Nanobody variants against a DUF3143 domain-containing protein from Synechococcales

Target sequence: MTFSGSLEELSALVQQLGLPCHWEHKGAFELCVFDDGVSNLKLNWWPETGALRLVGDPEQRVDVERRLAELLAG

Starting nanobody, numbered sequentially along the chain: EVKLVESGGGLVQPGGSLRLSCAASGSISGFILMGWYRQTPGKQRDLVADIYGDSDPFYGDSVKGRFTISRDNTKNTVYLQMNSLKPEDTAVYYCYGLDDGPGEYWGQGTQVTVSS

The predicted pose of the binder on its target:
Amino acid sequence: MTFSGSLEELSALVQQLGLPCHWEHKGAFELCVFDDGVSNLKLNWWPETGALRLVGDPEQRVDVERRLAELLAG
Amino acid sequence: EVKLVESGGGLVQPGGSLRLSCAASGSISGFILMGWYRQTPGKQRDLVADIYGDSDPFYGDSVKGRFTISRDNTKNTVYLQMNSLKPEDTAVYYCYGLDDGPGEYWGQGTQVTVSS
């Protein structure tokens, strides 16, 4: 997945997932930590390339990946 | 080819300690994330702990204050020190690694059993 835009724009899209999260700066990338108490998912975004990577258990993240891809498309 | 290999699992009494190790082999420049998940039969894998580079570690709520994750940057190795073990810590523990590209890696798992 990729996203070309600002952190504010990405954060607004991610908020549409309806999952509580907070953002941290990690040098080369931005990190969203989902605080839903269940999934323990994370989202990495590299602003320079636009790369997005959802991190966590494959079974738990598949639905979130699909929903995020739909938001990015639309 | 990059492989993750866990070691250090076993049987231990409640209140005891174990130290898990996971070493990466093969040609890799490094991992941006290494960590541990655990799984009991019939359940999803739960995040135990992970660590980005040499940043502050993250812990699941059920293990905070009892488990410590650390990395050895020179060996692409991650460790999990497990103290004050409880029967509910019984699970297969999986090492997990994420490179700075598309690569996502899971180990084969090591059994930890906490029982009197």
């Amino acid at each position: 997945m990729t996203f070309s835009g600002s952190l504010e724009e990405l954060s607004a899209l991610v908020q549409q997932l309806g999952l509580p999260c907070h953002w941290e700066h990690k040098g080369a990338f931005e990190l969203c930590v989902f605080d839903d108490g269940v999934s323990n998912l994370k989202l990495n975004w590299w602003p320079e390339t636009g790369a997005l990577r959802l991190v966590g258990d494959p079974e738990q993240r598949v639905d979130v990946e699909r929903r995020l891809a739909e938001l990015l498309a639309g | 080819e990059v492989k993750l290999v866990e070691s250090g699992g076993g049987l231990v009494q409640p209140g005891g300690s174990l130290r898990l190790s996971c070493a990466a082999s093969g040609s890799i420049s490094g991992f941006i994330l290494m960590g541990w998940y655990r799984q009991t039969p019939g359940k999803q894998r739960d995040l135990v702990a992970d660590i980005y580079g040499d940043s502050d570690p993250f812990y699941g709520d059920s293990v905070k204050g009892r488990f410590t994750i650390s990395r050895d940057n020179t060996k692409n190795t991650v460790y999990l020190q497990m103290n004050s073990l409880k029967p509910e810590d019984t699970a297969v523990y999986y090492c997990y690694g994420l490179d700075d590209g598309p690569g996502e890696y899971w180990g084969q798992g090591t059994q930890v059993t906490v029982s009197s």

Every structure and ranking here comes from computer prediction, and none is measured.

1. Problem: Binder framework residue positions aside, CDR3 Tyr96 rests against target Val55. How does p.Tyr96Ala compare with the parent, the best design so far? Solution: It ranks about the same, and the parent stays. Ala96 has no steady contact, but new interactions appear elsewhere, including binder Trp106 against target Gly56, and may compensate.

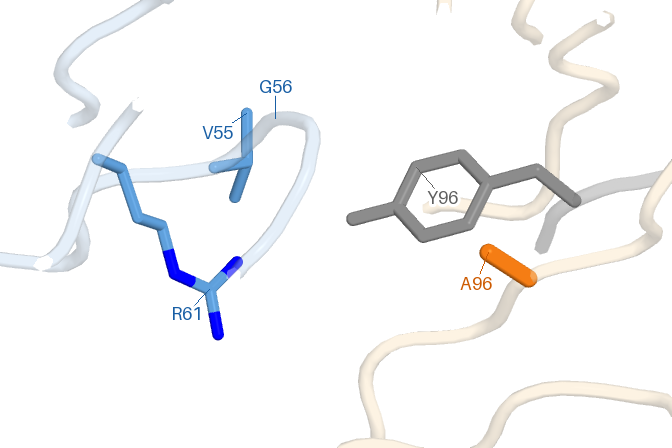
Close-up of p.Tyr96Ala, with the old side chain gray, the new one orange, and target Val55, Gly56 and Arg61 blue. Here and below, any dashes link polar atoms that lie close in one sampled model; the text goes by what most predictions agree on, which may be fewer bonds.

2. Problem: CDR3 Glu104 forms a salt bridge with Arg61 in a target helix. What does p.Glu104Val do? Solution: The variant ranks worse and is dropped. It cannot be placed reliably on the target, perhaps because uncharged valine cannot pair with arginine.

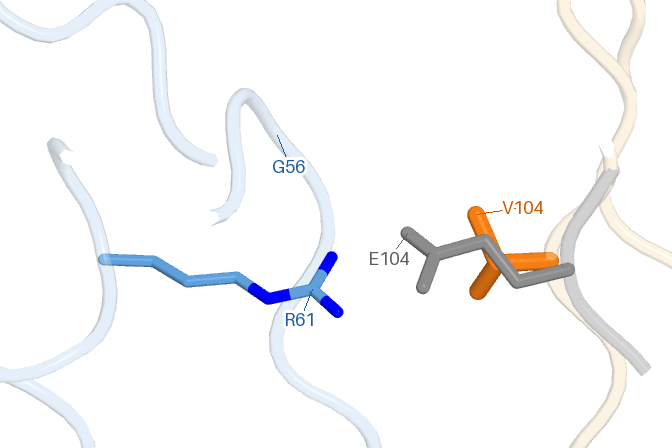
p.Glu104Val overlaid on the parent's pose, with target Gly56 and Arg61.

3. Problem: CDR2 Asp50 pairs with target Lys42, and CDR3 Leu98 lies against target Arg53. How does p.Asp50Trp/p.Leu98Ile fare? Solution: It ranks worse, so the parent remains. Its pose is uncertain. Losing the salt bridge is a plausible cause, but the two changes cannot be separated.

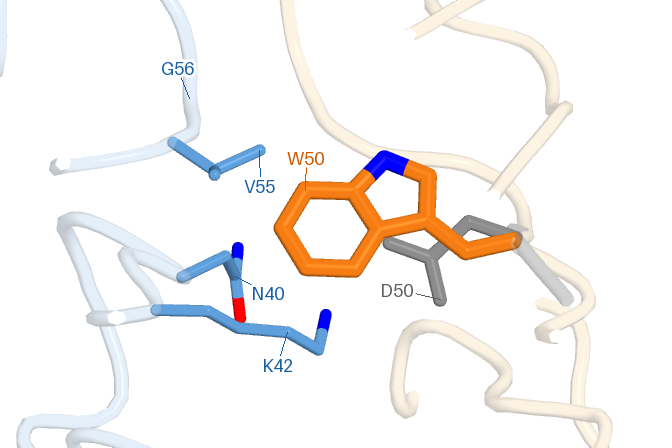
p.Asp50Trp overlaid on the parent's pose, with target Asn40, Lys42, Val55 and Gly56.

4. Problem: What follows from p.Leu98Met, at the binder leucine that meets target Arg53? Solution: The ranking holds level, and leucine stays. Met98 touches both Arg53 and Val55 on the target, suggesting that another flexible, nonpolar side chain can do the same job.

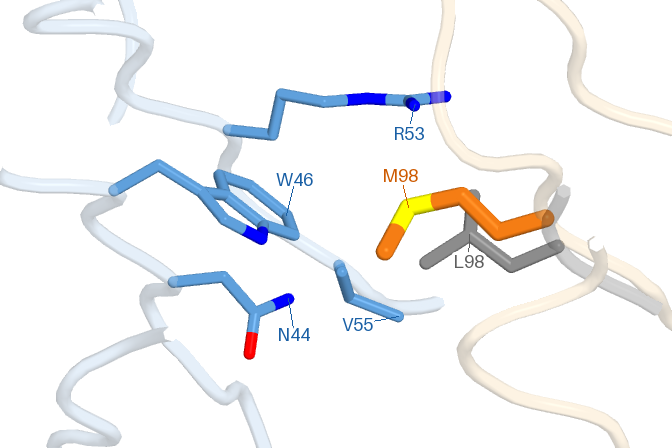
p.Leu98Met with target Asn44, Trp46, Arg53 and Val55.

5. Problem: Binder Tyr96 leans on target Val55. What about p.Tyr96Met? Solution: This variant is roughly tied with the parent and is not kept. Met96 makes no lasting contact, while binder Gln44 gains a hydrogen bond to target Val38's backbone. As with alanine, the ring appears dispensable.

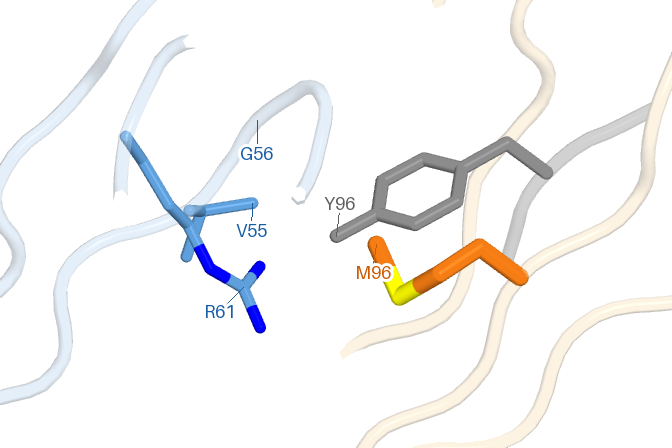
p.Tyr96Met with target Val55, Gly56 and Arg61.

6. Problem: CDR1 Gly30 has no steady contact, and the backbone of CDR3 Asp99 hydrogen-bonds to target Arg53. What does p.Gly30Asn/p.Asp99Ser do? Solution: It ranks far better and becomes the parent. Asn30 stays out of contact, and Ser99 only grazes target Trp46. The pose shifts: binder Ile32 reaches target Phe29, and framework Tyr37 meets target Pro58 and hydrogen-bonds to target Gly56's backbone, while some other contacts lapse. The new seating may explain the gain, but neither change can be credited alone.

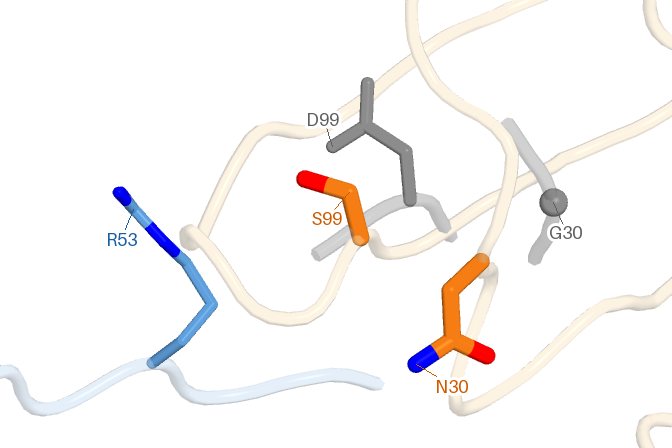
p.Asp99Ser and p.Gly30Asn with target Arg53.

7. Problem: CDR2 Phe58 now rests on target Asn40, and binder Leu98 on target Arg53. Where does p.Phe58Val/p.Leu98Phe rank? Solution: It ranks far worse and is discarded. Val58 loses contact, while Phe98 spreads across target Trp46, Arg53 and Val55. The pose moves, costing binder Leu33 its contact with target Val55 and binder Tyr37 its hydrogen bond. Extra local packing apparently cannot offset these losses.

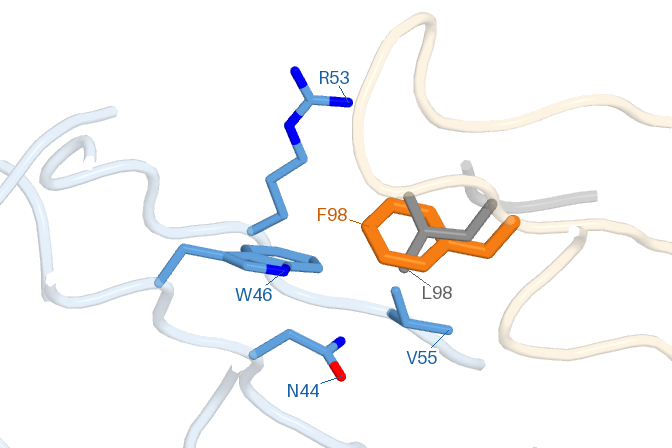
p.Leu98Phe with target Asn44, Trp46, Arg53 and Val55.

8. Problem: Binder Asp50 bridges to target Lys42, and binder Leu98 contacts target Arg53. How does p.Asp50Arg/p.Leu98Phe compare? Solution: The parent stays, as this variant ranks far worse. No dependable pose emerges. Arginine would face a like charge in the target lysine, although Phe98 may contribute too.

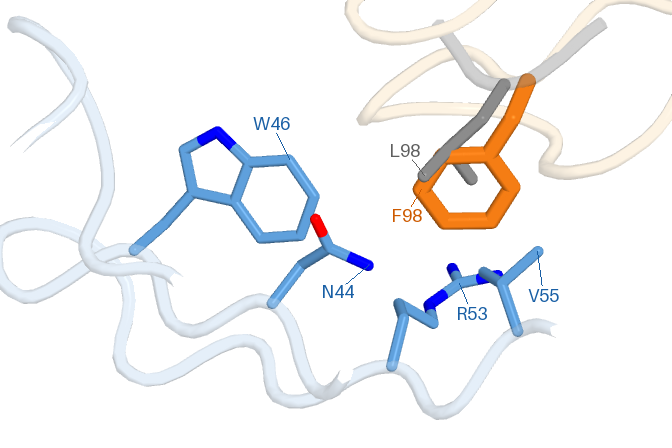
p.Leu98Phe with target Asn44, Trp46, Arg53 and Val55.

9. Problem: CDR2 Tyr52 lies across target Phe29, Leu31, Lys42 and Asn44, and hydrogen-bonds to that asparagine. What happens with p.Tyr52Ile? Solution: This single change ranks far worse and is rejected. The model finds no convincing placement. Isoleucine lacks both the broad ring and the hydroxyl, which likely suit this partly nonpolar, partly polar patch of strands.

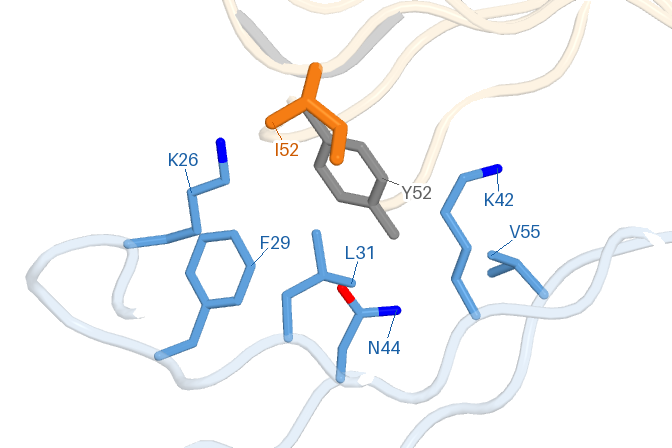
p.Tyr52Ile overlaid on the parent's pose, with target Lys26, Phe29, Leu31, Lys42, Asn44 and Val55.

10. Problem: CDR1 Ile32 sits against target Phe29 and Trp46, and binder Asp50 pairs with target Lys42. What does p.Ile32Tyr/p.Asp50Trp yield? Solution: The result ranks far worse and is set aside, with its pose unresolved. Every variant replacing Asp50 has lost ground, suggesting that its charge matters, though each carries a second change.

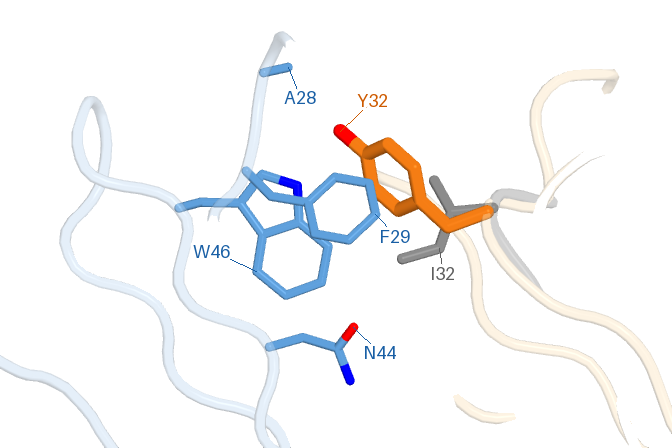
p.Ile32Tyr overlaid on the parent's pose, with target Ala28, Phe29, Asn44 and Trp46.

11. Problem: Binder Ser99 just brushes target Trp46. How does p.Ser99Leu fare? Solution: It ranks worse, so serine stays. Leu99 finds no steady partner, and binder Tyr37 loses target Pro58. A small polar residue here may support the loop's shape better than a bulky nonpolar one.

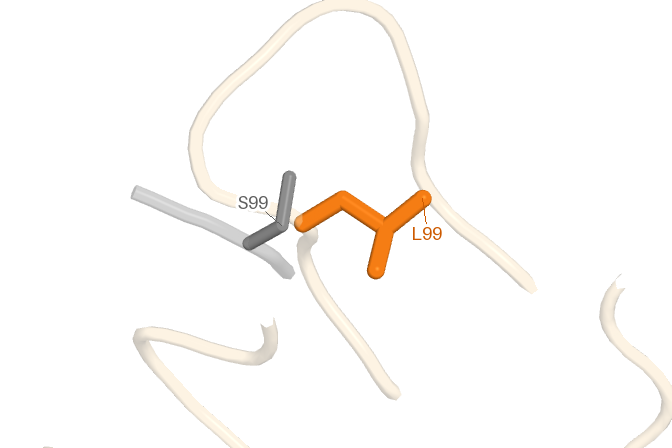
p.Ser99Leu, with no target residue close enough to draw.

12. Problem: Binder Tyr96 contacts target Val55, and binder Ser99 grazes target Trp46. What comes of p.Tyr96Leu/p.Ser99Phe? Solution: Ranking far worse, it leaves the parent in place. Its position on the target is uncertain. Earlier tolerance at 96 makes bulk at 99 the likelier cause, though this is not isolated.

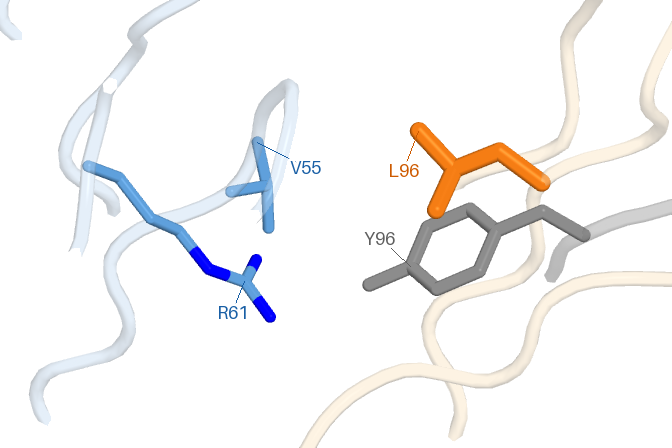
p.Tyr96Leu with target Val55 and Arg61.

13. Problem: CDR2 Pro57 has no steady target contact. What does p.Pro57Ala do? Solution: The variant ranks better and is the new parent. Ala57 also stays out of contact, but neighboring Phe58 moves from target Asn40 to target Val33, and framework Leu47 takes up Asn40. Removing proline's backbone constraint may let the phenyl ring reach a more nonpolar partner.

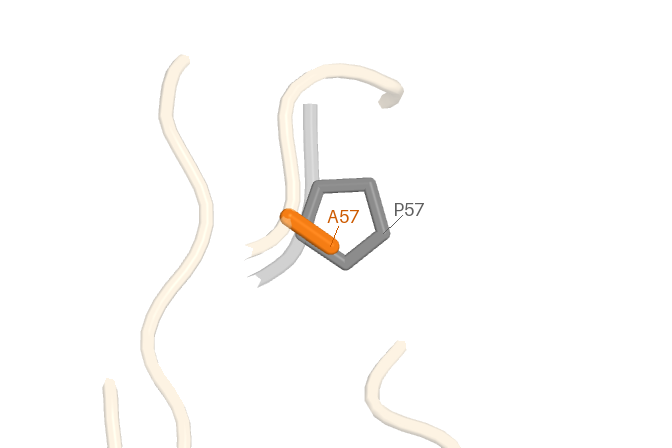
p.Pro57Ala, with no target residue near enough to show.

14. Problem: Binder Phe58 now lies against target Val33 and Lys42, while CDR3 Asp100 skims target Trp46. How does p.Phe58Ser/p.Asp100Ser compare? Solution: It ranks worse and is not adopted. Ser58 hydrogen-bonds to target Lys42 and Ser100's backbone to target Trp46, but binder Tyr37 stops packing against target Gly56. The new polar bonds may not repay the lost packing.

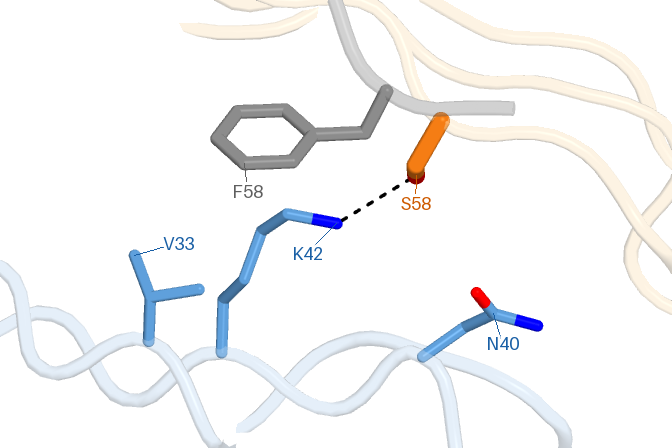
p.Phe58Ser with target Val33, Asn40 and Lys42.

15. Problem: Binder Asp100 lightly touches target Trp46, and CDR3 Pro102 nestles against target Trp46, Ala51 and Arg53. What about p.Asp100Pro/p.Pro102Gly? Solution: The parent holds, because this variant ranks worse. Pro100 still only grazes the tryptophan, and Gly102 offers just a backbone hydrogen bond to target Arg53. The missing ring at 102 is a likely cost, though the new proline could also alter the loop.

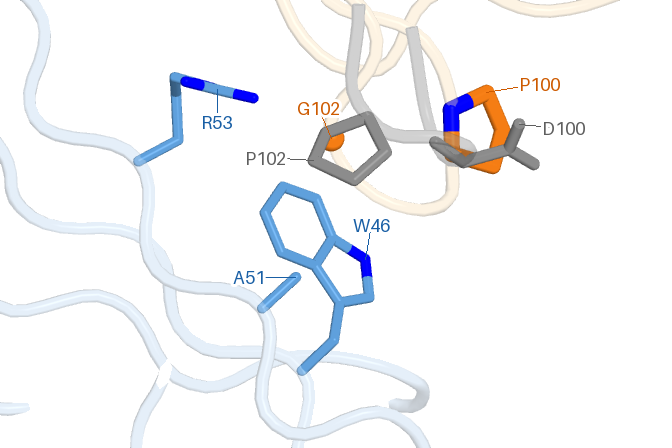
p.Pro102Gly and p.Asp100Pro with target Trp46, Ala51 and Arg53.

16. Problem: Neither CDR2 Ser55 nor CDR3 Gly101 touches the target steadily. What does p.Ser55Gly/p.Gly101Ser bring? Solution: It ranks better, and both changes are carried forward. Neither new residue makes steady contact, but binder Asp54 gains packing and a salt bridge with Lys26 in a target loop. Glycine may ease the CDR2 turn toward that lysine, although its effect is not separated from Ser101's.

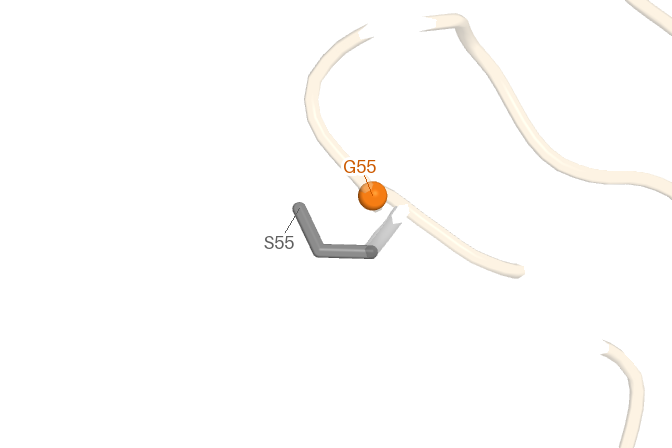
p.Ser55Gly, with no target residue within drawing range.

17. Problem: CDR1 Leu33 and CDR3 Tyr96 both rest on target Val55. How does p.Leu33Thr/p.Tyr96Arg rank? Solution: It ranks far worse and goes no further. Thr33 loses contact, Arg96 hardly reaches the valine, and binder Pro102 leaves target Trp46 and Ala51. Making both partners of a nonpolar residue more polar probably loosens the fit.

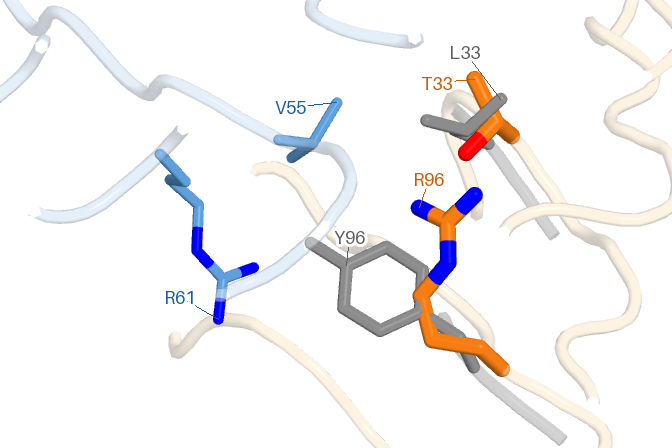
p.Tyr96Arg and p.Leu33Thr with target Val55 and Arg61.

18. Problem: Binder Leu33 meets target Val55, and binder Ser99 brushes target Trp46. What does p.Leu33Lys/p.Ser99Thr do? Solution: This variant ranks far worse, and the parent stands. No trustworthy pose is found. A charge against the valine is a plausible penalty, but branching at 99 may also matter.

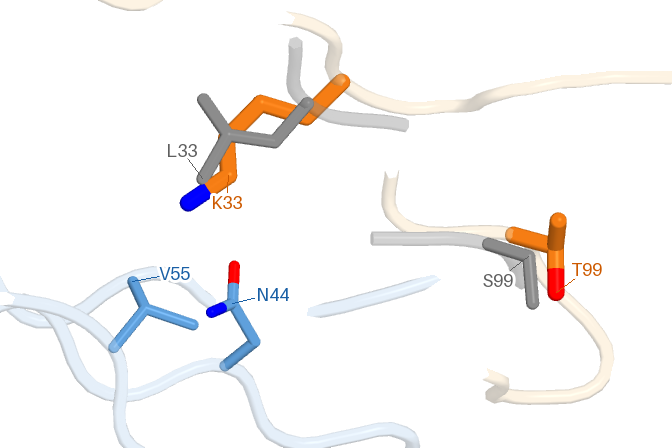
p.Leu33Lys and p.Ser99Thr with target Asn44 and Val55.

The best design is variant 16, carrying p.Gly30Asn/p.Ser55Gly/p.Pro57Ala/p.Asp99Ser/p.Gly101Ser. It ranks far better than the start, and its interface is confidently predicted.

Final sequence: EVKLVESGGGLVQPGGSLRLSCAASGSISNFILMGWYRQTPGKQRDLVADIYGDGDAFYGDSVKGRFTISRDNTKNTVYLQMNSLKPEDTAVYYCYGLSDSPGEYWGQGTQVTVSS

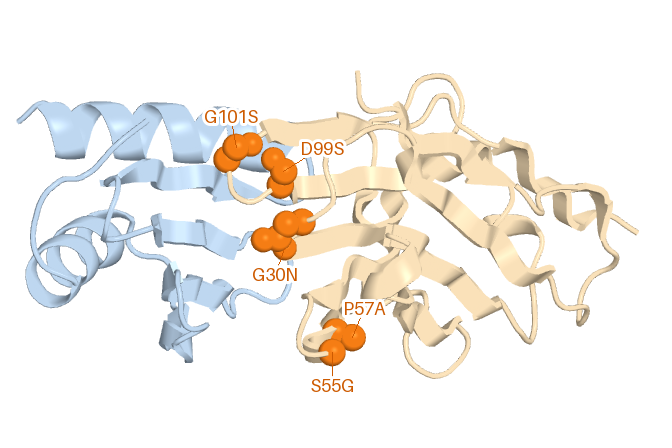
The final complex, with the target pale blue, the binder pale orange, and side chains that differ from the start as orange spheres.

The predictions favor a binder that covers the target's strands with aromatic and nonpolar side chains and meets its basic residues with acids. Single changes support binder Tyr52, with its ring and hydroxyl over target Phe29, Leu31, Lys42 and Asn44, and binder Glu104 opposite target Arg61. Paired changes suggest keeping binder Asp50 for target Lys42, Leu33 for Val55, Phe58 for Val33, and Pro102 for Trp46 and Ala51. In the final model, binder Ile32 also covers target Phe29 and Trp46, binder Tyr37 bonds to target Gly56, and binder Asp54 and Asp56 pair with target Lys26.

In the starting design, binder position 96 tolerates alanine or methionine, and 98 tolerates methionine. The retained changes make little or no contact themselves and probably work through loop shape, with serine favored at 99, alanine at 57, and Gly55 together with Ser101. The predictions argue against bulk at 99, polar or charged partners for target Val55, removing the acids at 50 and 104, and giving up the rings at 52, 58 or 102.